# An antibody Fv against a grass arsenate reductase

The target is a glutathione/glutaredoxin-dependent arsenate reductase from the grass family, Poaceae, possibly a single domain of it. The site combines several loops with neighbouring helices and a short strand.

Target sequence: MVRGNHRLAIIDVRDEERSYQAHIAGSHHFDSGSFAARMPELVQAASGKDTLVFHCALSQVRGPTCAQMFSDYLSETKEDSGIKNIMVLERGFNGWEASGQPVCRCTDAPCKGTCC

Starting Fv: VH: EVKLHQSGAELVNPGASVKISCKAPGYNLNLNTMEWVKQRPGHGLEWIGEIYLGSGSTNYNEKFKDKATFTADTSSNTAYMQLSSLTSDDSAVYYCAKGGPLYWGQGTTVTVSS VL: DIELTQSPSSMYASLGERVTITCKASQDIENELNWFQQKPGKSPKTLIYHSSNLKDGVPSRFSGSGSGQDYSLIISSLEFEDMGIYYCLQLYNYPLTFGGGTKLELK

Modelled complex:
Amino acid sequence: MVRGNHRLAIIDVRDEERSYQAHIAGSHHFDSGSFAARMPELVQAASGKDTLVFHCALSQVRGPTCAQMFSDYLSETKEDSGIKNIMVLERGFNGWEASGQPVCRCTDAPCKGTCC
Amino acid sequence: EVKLHQSGAELVNPGASVKISCKAPGYNLNLNTMEWVKQRPGHGLEWIGEIYLGSGSTNYNEKFKDKATFTADTSSNTAYMQLSSLTSDDSAVYYCAKGGPLYWGQGTTVTVSS
Amino acid sequence: DIELTQSPSSMYASLGERVTITCKASQDIENELNWFQQKPGKSPKTLIYHSSNLKDGVPSRFSGSGSGQDYSLIISSLEFEDMGIYYCLQLYNYPLTFGGGTKLELK
């Protein structure tokens, strides 16, 4: 959990994994398969945030792909989203879990970060 | 349509070092890894490791941790792999591959003379 | 390390034929499997990521399926340009590992 950073949101773009694996507490699930169609929804979910951190399993393909897609999307809009930083979580969820970092198994959408 | 350009072929003496470059123009460096891969007959494809282009963080296959060193120059969007203490076992084609999805360079042939 | 076993190691097929190539992992890799093609003297080209996602610009005759330990690459109707060697790659855990390859030749 990123402590004290209310301006950061974690965007989990894993697909089927979210339904049976743990996830990072407070993370928002925007599966890579539907990501393009759901970008307007992500803008709304990121209201009040200046930093988005994307991840998938190891953050090598789906995470960077969706992060770039969203970066391009924001560049095309004239509205000021407030997003200043788009980043990718190194080593993804699998690295997060393997390093012993806290995980959550709730089914809330979105995860409220309190259910661990 | 992503174009990765690797440096040219190398013919080197045993015990020497070689540094291979891989240029990846036009991308946000914070979003990508660069993967390095070795290919030779009889040994298939082997993952050497990766470098995160934005932070410079590295992750090496244990097999190659004393052989390969990764660096990156963010101002030129170029990743580098140095191979040290070369032997005939290091003769191979080396590829870089950029994340998101994987885009492969054209390969760099290294030949270590015996 | 996660071992990937490809089958067959080589095969012949006719134009228009449906071709299936398999990749078996030594453990469950949860769909973190890519497929790529390599032609002689050329660099690899990624076809499929996350088991079944077609990379942009790859012809729709290519598809991927599978889960757990068992994965397949399918070419629905073989074309001449599809000749080459096909590899699987797992991205589930470090170190990243490749299958041994499947050489596809025209009958």

Numbering is sequential along each chain and follows no antibody scheme. All structures and binding effects here were predicted from modelled interfaces, and none was measured. Each candidate was made from the incumbent, the best design so far, and compared with it.

## CDR-L3, CDR-H1 and CDR-H2

The first candidate, light Y94M, replaced a CDR-L3 tyrosine that rested against target L58. The modelled interaction got much weaker, and the Fv could not be placed reliably. Methionine is hydrophobic, but probably could not stand in for a rigid ring bearing a hydroxyl.

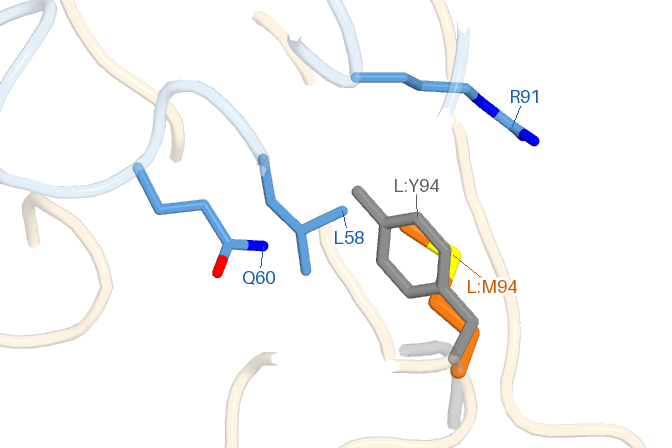
Light Y94M, overlaid on the earlier design's pose near target L58, Q60 and R91, with the old side chain gray, the new one orange and target residues blue. Here and below, any dashes link polar atoms that lie close in one sampled model; only those that persist from model to model count as bonds in the text.

Heavy N28S shortened a CDR-H1 asparagine that only grazed target Q68. The predicted effect was negative, and the pose became uncertain. So faint a contact does not explain the result.

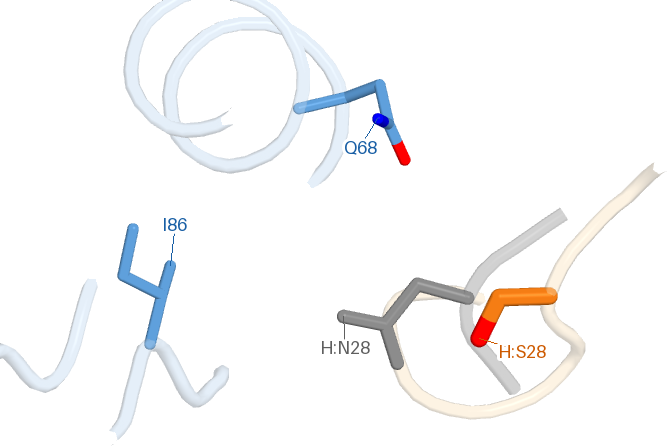
Heavy N28S beside target Q68 and I86.

Heavy S57I removed a CDR-H2 hydroxyl that hydrogen-bonded to target E90. This candidate was expected to be a much weaker binder and had no dependable pose. Isoleucine presumably set a bulky, nonpolar group against a carboxylate that needed a donor.

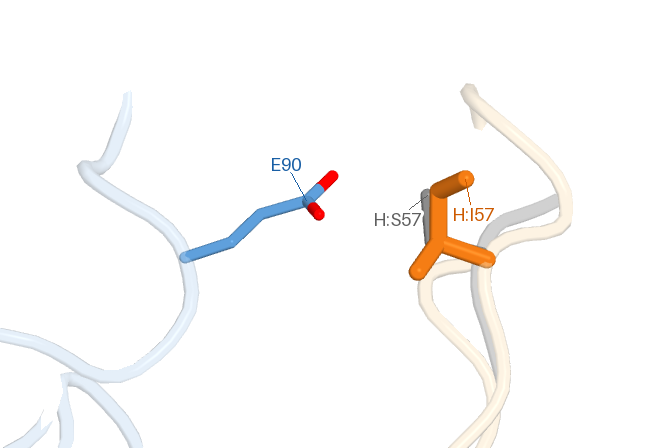
Heavy S57I, overlaid on the earlier design's pose at target E90.

Nearby, heavy N59Y enlarged a residue lying against target R91. The change was predicted to be harmless but brought no gain. The tyrosine only skimmed R91, while hydrogen bonds appeared from heavy S57 to R91 and from light E30 to target Y20, perhaps making up the difference.

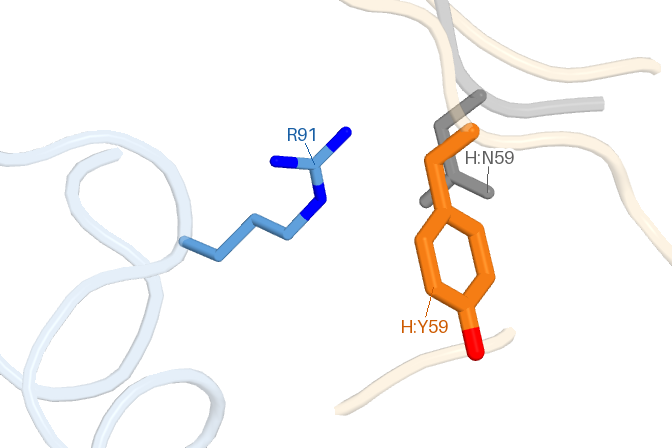
Heavy N59Y next to target R91.

Heavy L31M altered the leucine nestled among target A67, Q68, I86, M87 and V88. The modelled interaction weakened, with no trustworthy placement. The compact, branched leucine probably fitted this largely hydrophobic patch better than a flexible methionine.

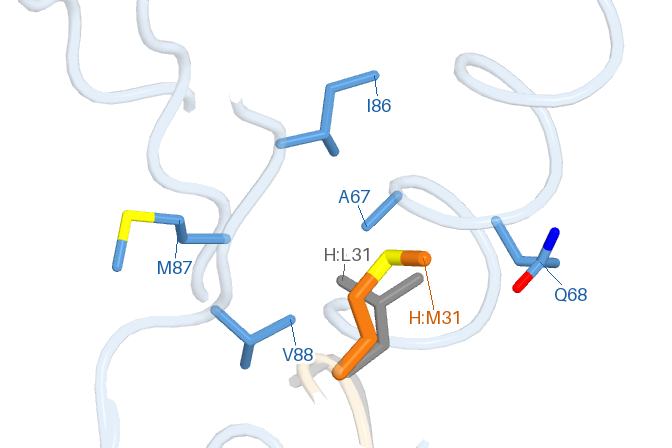
Heavy L31M among target A67, Q68, I86, M87 and V88.

Light Y94L tried leucine in place of the tyrosine on target L58. It was predicted to be very harmful, and the binding mode was left unresolved. As with methionine, hydrophobicity alone seemed insufficient.

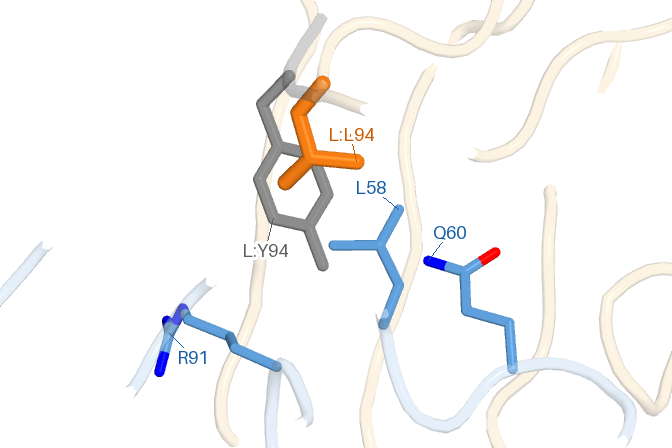
Light Y94L with target L58, Q60 and R91.

Light L91I moved the branch point of a side chain touching target Q60. The predicted effect was neutral. Isoleucine kept that contact and reached target V61. Hydrogen bonds formed from heavy S57 to target R91, light E30 to target Y20 and light Y92 to target Q21, while heavy N59 lost its packing against R91. Either isomer apparently fitted, and the starting design remained the incumbent.

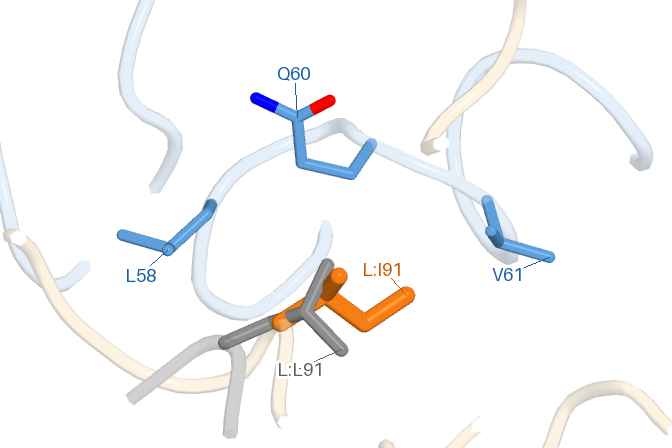
Light L91I near target L58, Q60 and V61.

## The acidic patches and target L58

Light E30G removed a CDR-L1 glutamate that hydrogen-bonded to target Q21. The candidate was expected to be a stronger binder and became the incumbent. The glycine lay in glancing contact with target E16, E17 and Y20, and heavy L102 now met target V61. Taking a negative charge away from the target's two glutamates probably outweighed the lost bond, though backbone freedom may also have helped.

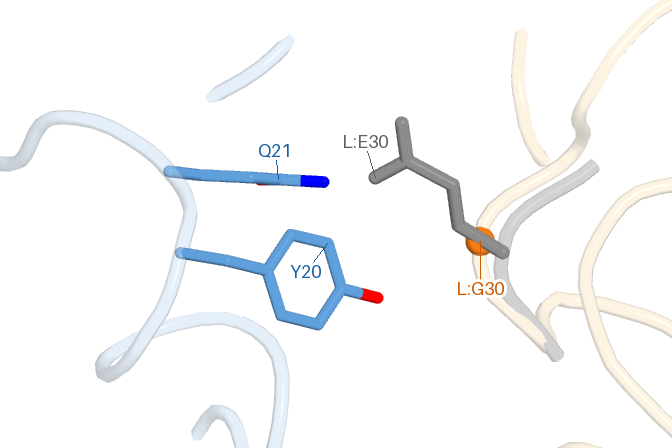
Light E30G beside target Y20 and Q21.

In CDR-L2, light H50D replaced a histidine that leaned against and hydrogen-bonded to both target E16 and R62. The predicted effect was strongly negative, with no reliable pose. Aspartate might suit the arginine, but it was likely repelled by E16 and unable to bridge the pair.

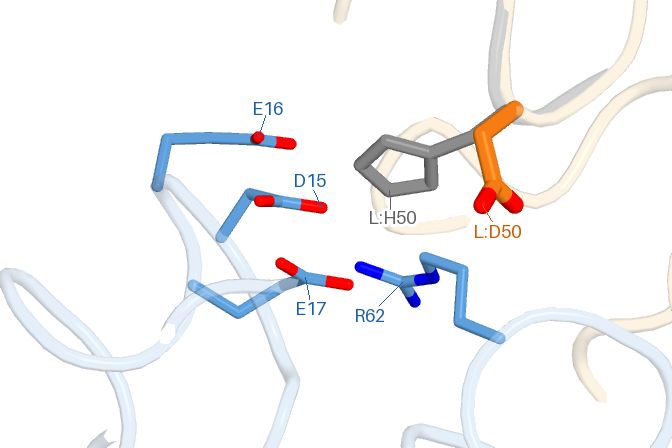
Light H50D, overlaid on the earlier design's pose near target D15, E16, E17 and R62.

Heavy S55I took away the other serine hydroxyl bonded to target E90. The modelled interaction became far weaker, and the placement doubtful. As at heavy 57, the carboxylate seemed to need a small polar partner.

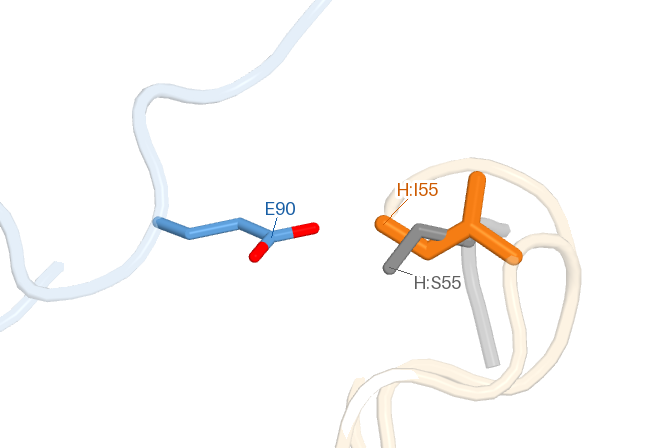
Heavy S55I, overlaid on the earlier design's pose at target E90.

Light Y94I replaced a tyrosine that, in this incumbent, lay against target L58 and R91 and hydrogen-bonded to target Q60. A much weaker binder was expected, and no convincing pose emerged. Methionine, leucine and isoleucine all lack both the ring and the hydroxyl, so either or both may have mattered.

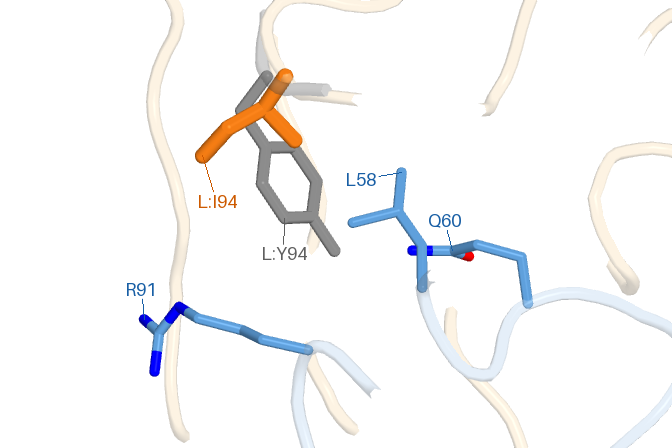
Light Y94I with target L58, Q60 and R91.

## Around target Q60

Heavy G99S added a small side chain where CDR-H3 brushed target Q60 and V61. It was predicted to be harmless, and the incumbent stayed. The serine settled against Q60, and heavy G100 gained a backbone-to-backbone hydrogen bond with it. However, light Y94 lost its bond to Q60 and heavy L102 left V61, so gains and losses may have cancelled.

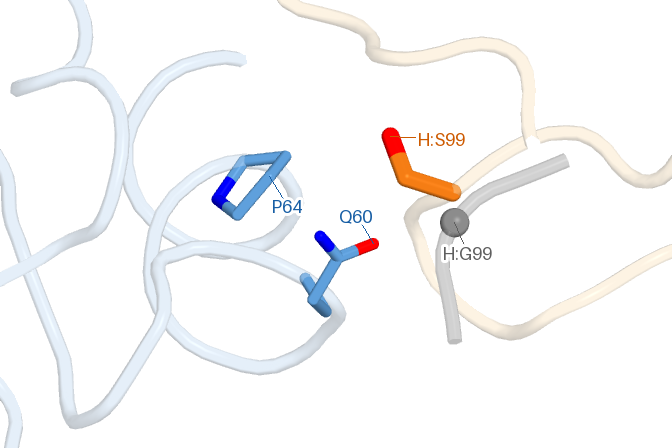
Heavy G99S near target Q60 and P64.

Heavy G100K put a long, charged side chain on the next glycine, which made a backbone hydrogen bond to target Q60. The change was predicted to be severely harmful, and the complex could not be modelled with assurance. Such a close approach probably left no room for lysine, or required a conformation that favors glycine.

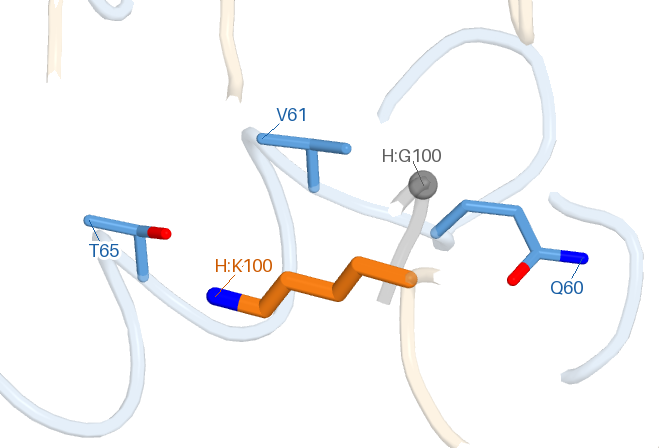
Heavy G100K with target Q60, V61 and T65.

Heavy E35L exchanged a glutamate hydrogen-bonded to target Q60 for a nonpolar residue. The modelled interaction got much stronger, and this candidate took over as incumbent. Leucine itself hardly reached Q60, but heavy T33 now pressed against it. Heavy G100 bonded through its backbone to the Q60 backbone and to target T65, while heavy L102 lost contact with target V61. Position 35 usually lies partly buried near the heavy–light junction, so the glutamate's bond may not have repaid the cost of burying its charge, especially near heavy E50.

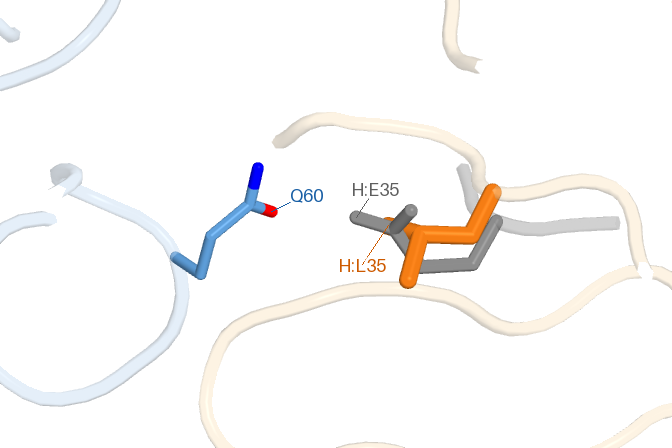
Heavy E35L beside target Q60.

## The light-chain edge and CDR-H2

Light Y92W enlarged an aromatic residue whose contact was a backbone hydrogen bond to target N94. The predicted effect was positive, making this the new incumbent. The bond survived, and the indole spread across target E17, Q21 and A57, although heavy G100 lost its bond to target T65. The broader ring probably covered surface that tyrosine had left unused.

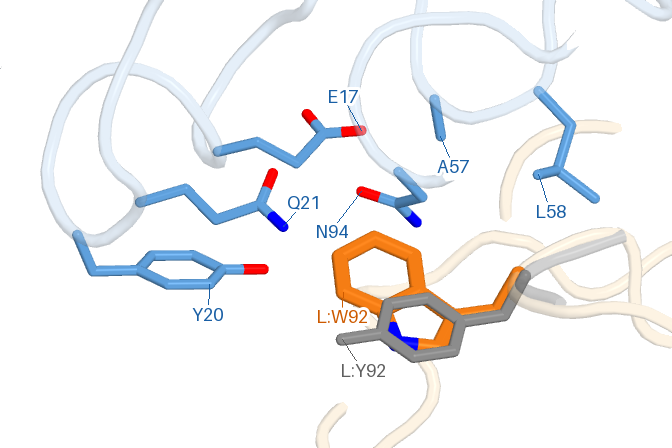
Light Y92W among target E17, Y20, Q21, A57, L58 and N94.

Light N31S shortened an asparagine that both touched and hydrogen-bonded to target E16. The modelled interaction was essentially unchanged, and the change was not kept. Serine retained the bond without the packing, suggesting that the bond mattered more.

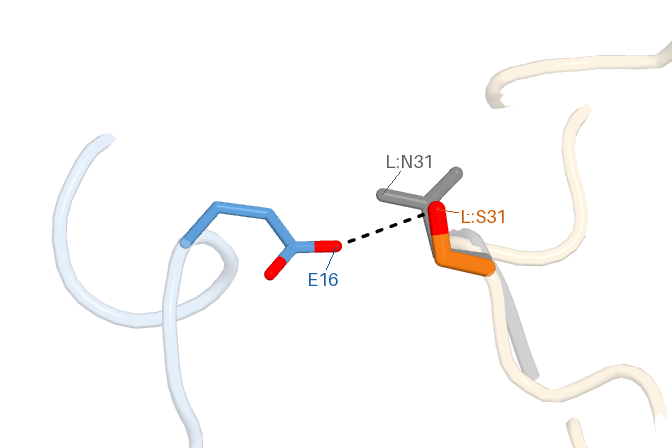
Light N31S at target E16.

Light G30E restored glutamate where the glycine skimmed target E16, E17 and Y20. This candidate was expected to be a weaker binder. The glutamate lay against E17 without regaining its bond to target Q21, consistent with repulsion between like charges.

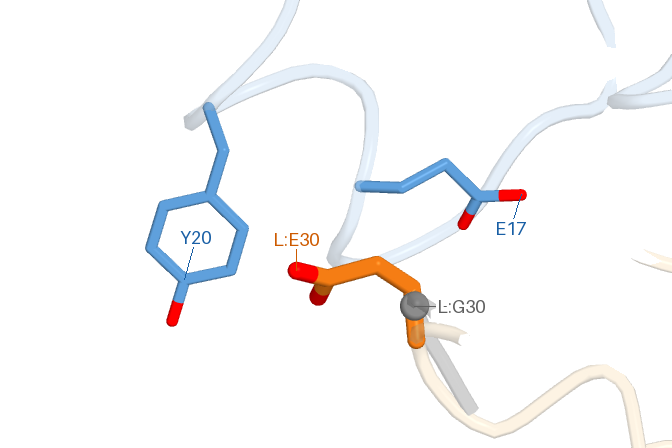
Light G30E near target E17 and Y20.

Heavy Y52F removed the hydroxyl from a tyrosine that rested on target E90 and hydrogen-bonded to the backbone of target R91. The change was predicted to be harmless, though no improvement, and was left out. Phenylalanine kept the E90 contact and lost the bond, so the hydroxyl appeared dispensable.

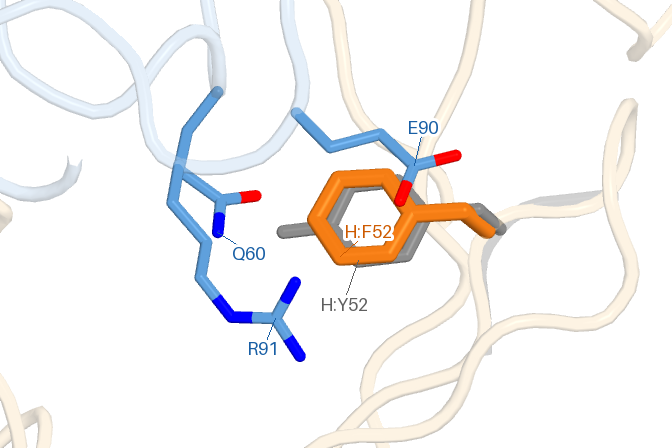
Heavy Y52F with target Q60, E90 and R91.

## What the target wants

The best design carried heavy E35L and light E30G/Y92W. It had a confidently modelled interface and was expected to be a much stronger binder than the starting Fv.

Final Fv: VH: EVKLHQSGAELVNPGASVKISCKAPGYNLNLNTMLWVKQRPGHGLEWIGEIYLGSGSTNYNEKFKDKATFTADTSSNTAYMQLSSLTSDDSAVYYCAKGGPLYWGQGTTVTVSS VL: DIELTQSPSSMYASLGERVTITCKASQDIGNELNWFQQKPGKSPKTLIYHSSNLKDGVPSRFSGSGSGQDYSLIISSLEFEDMGIYYCLQLWNYPLTFGGGTKLELK

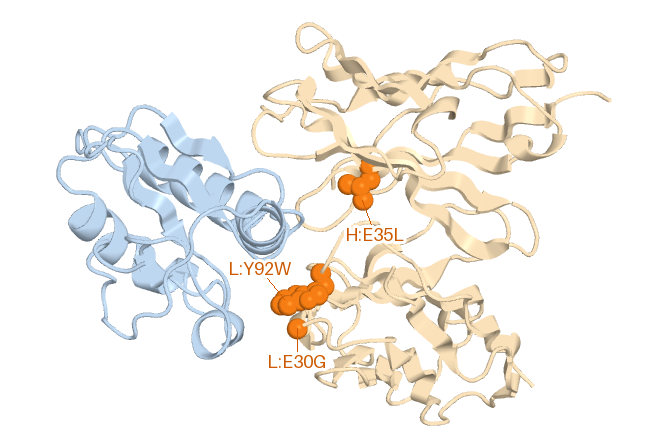
The whole final complex, with the target pale blue, the Fv pale orange and side chains that differ from the start as orange spheres.

At the centre, the predictions favored surrounding target Q60 with tyrosine at light 94, glycine at heavy 100 and leucine rather than glutamate at heavy 35. Heavy T33 and E50 also hydrogen-bonded to Q60, but were never varied. On the heavy side, they favored small hydrogen-bond donors at 55 and 57 for target E90, leucine at 31 for the patch around target I86 and V88, and asparagine over serine at 28.

On the light side, the predictions favored glycine at 30, histidine at 50 between target E16 and R62, and tryptophan at 92 over target E17, Q21 and A57. There was latitude for either small polar residue tried at light 31, leucine or isoleucine at light 91, either ring at heavy 52, tyrosine at heavy 59 and serine at heavy 99.

The predictions argued against acids at light 30 or 50, isoleucine in place of the serines facing target E90, aliphatic substitutes for light Y94, and a long side chain at heavy 100. A hydrogen bond alone was not enough reason to keep a residue, since both glutamates that were profitably replaced in the models had made one.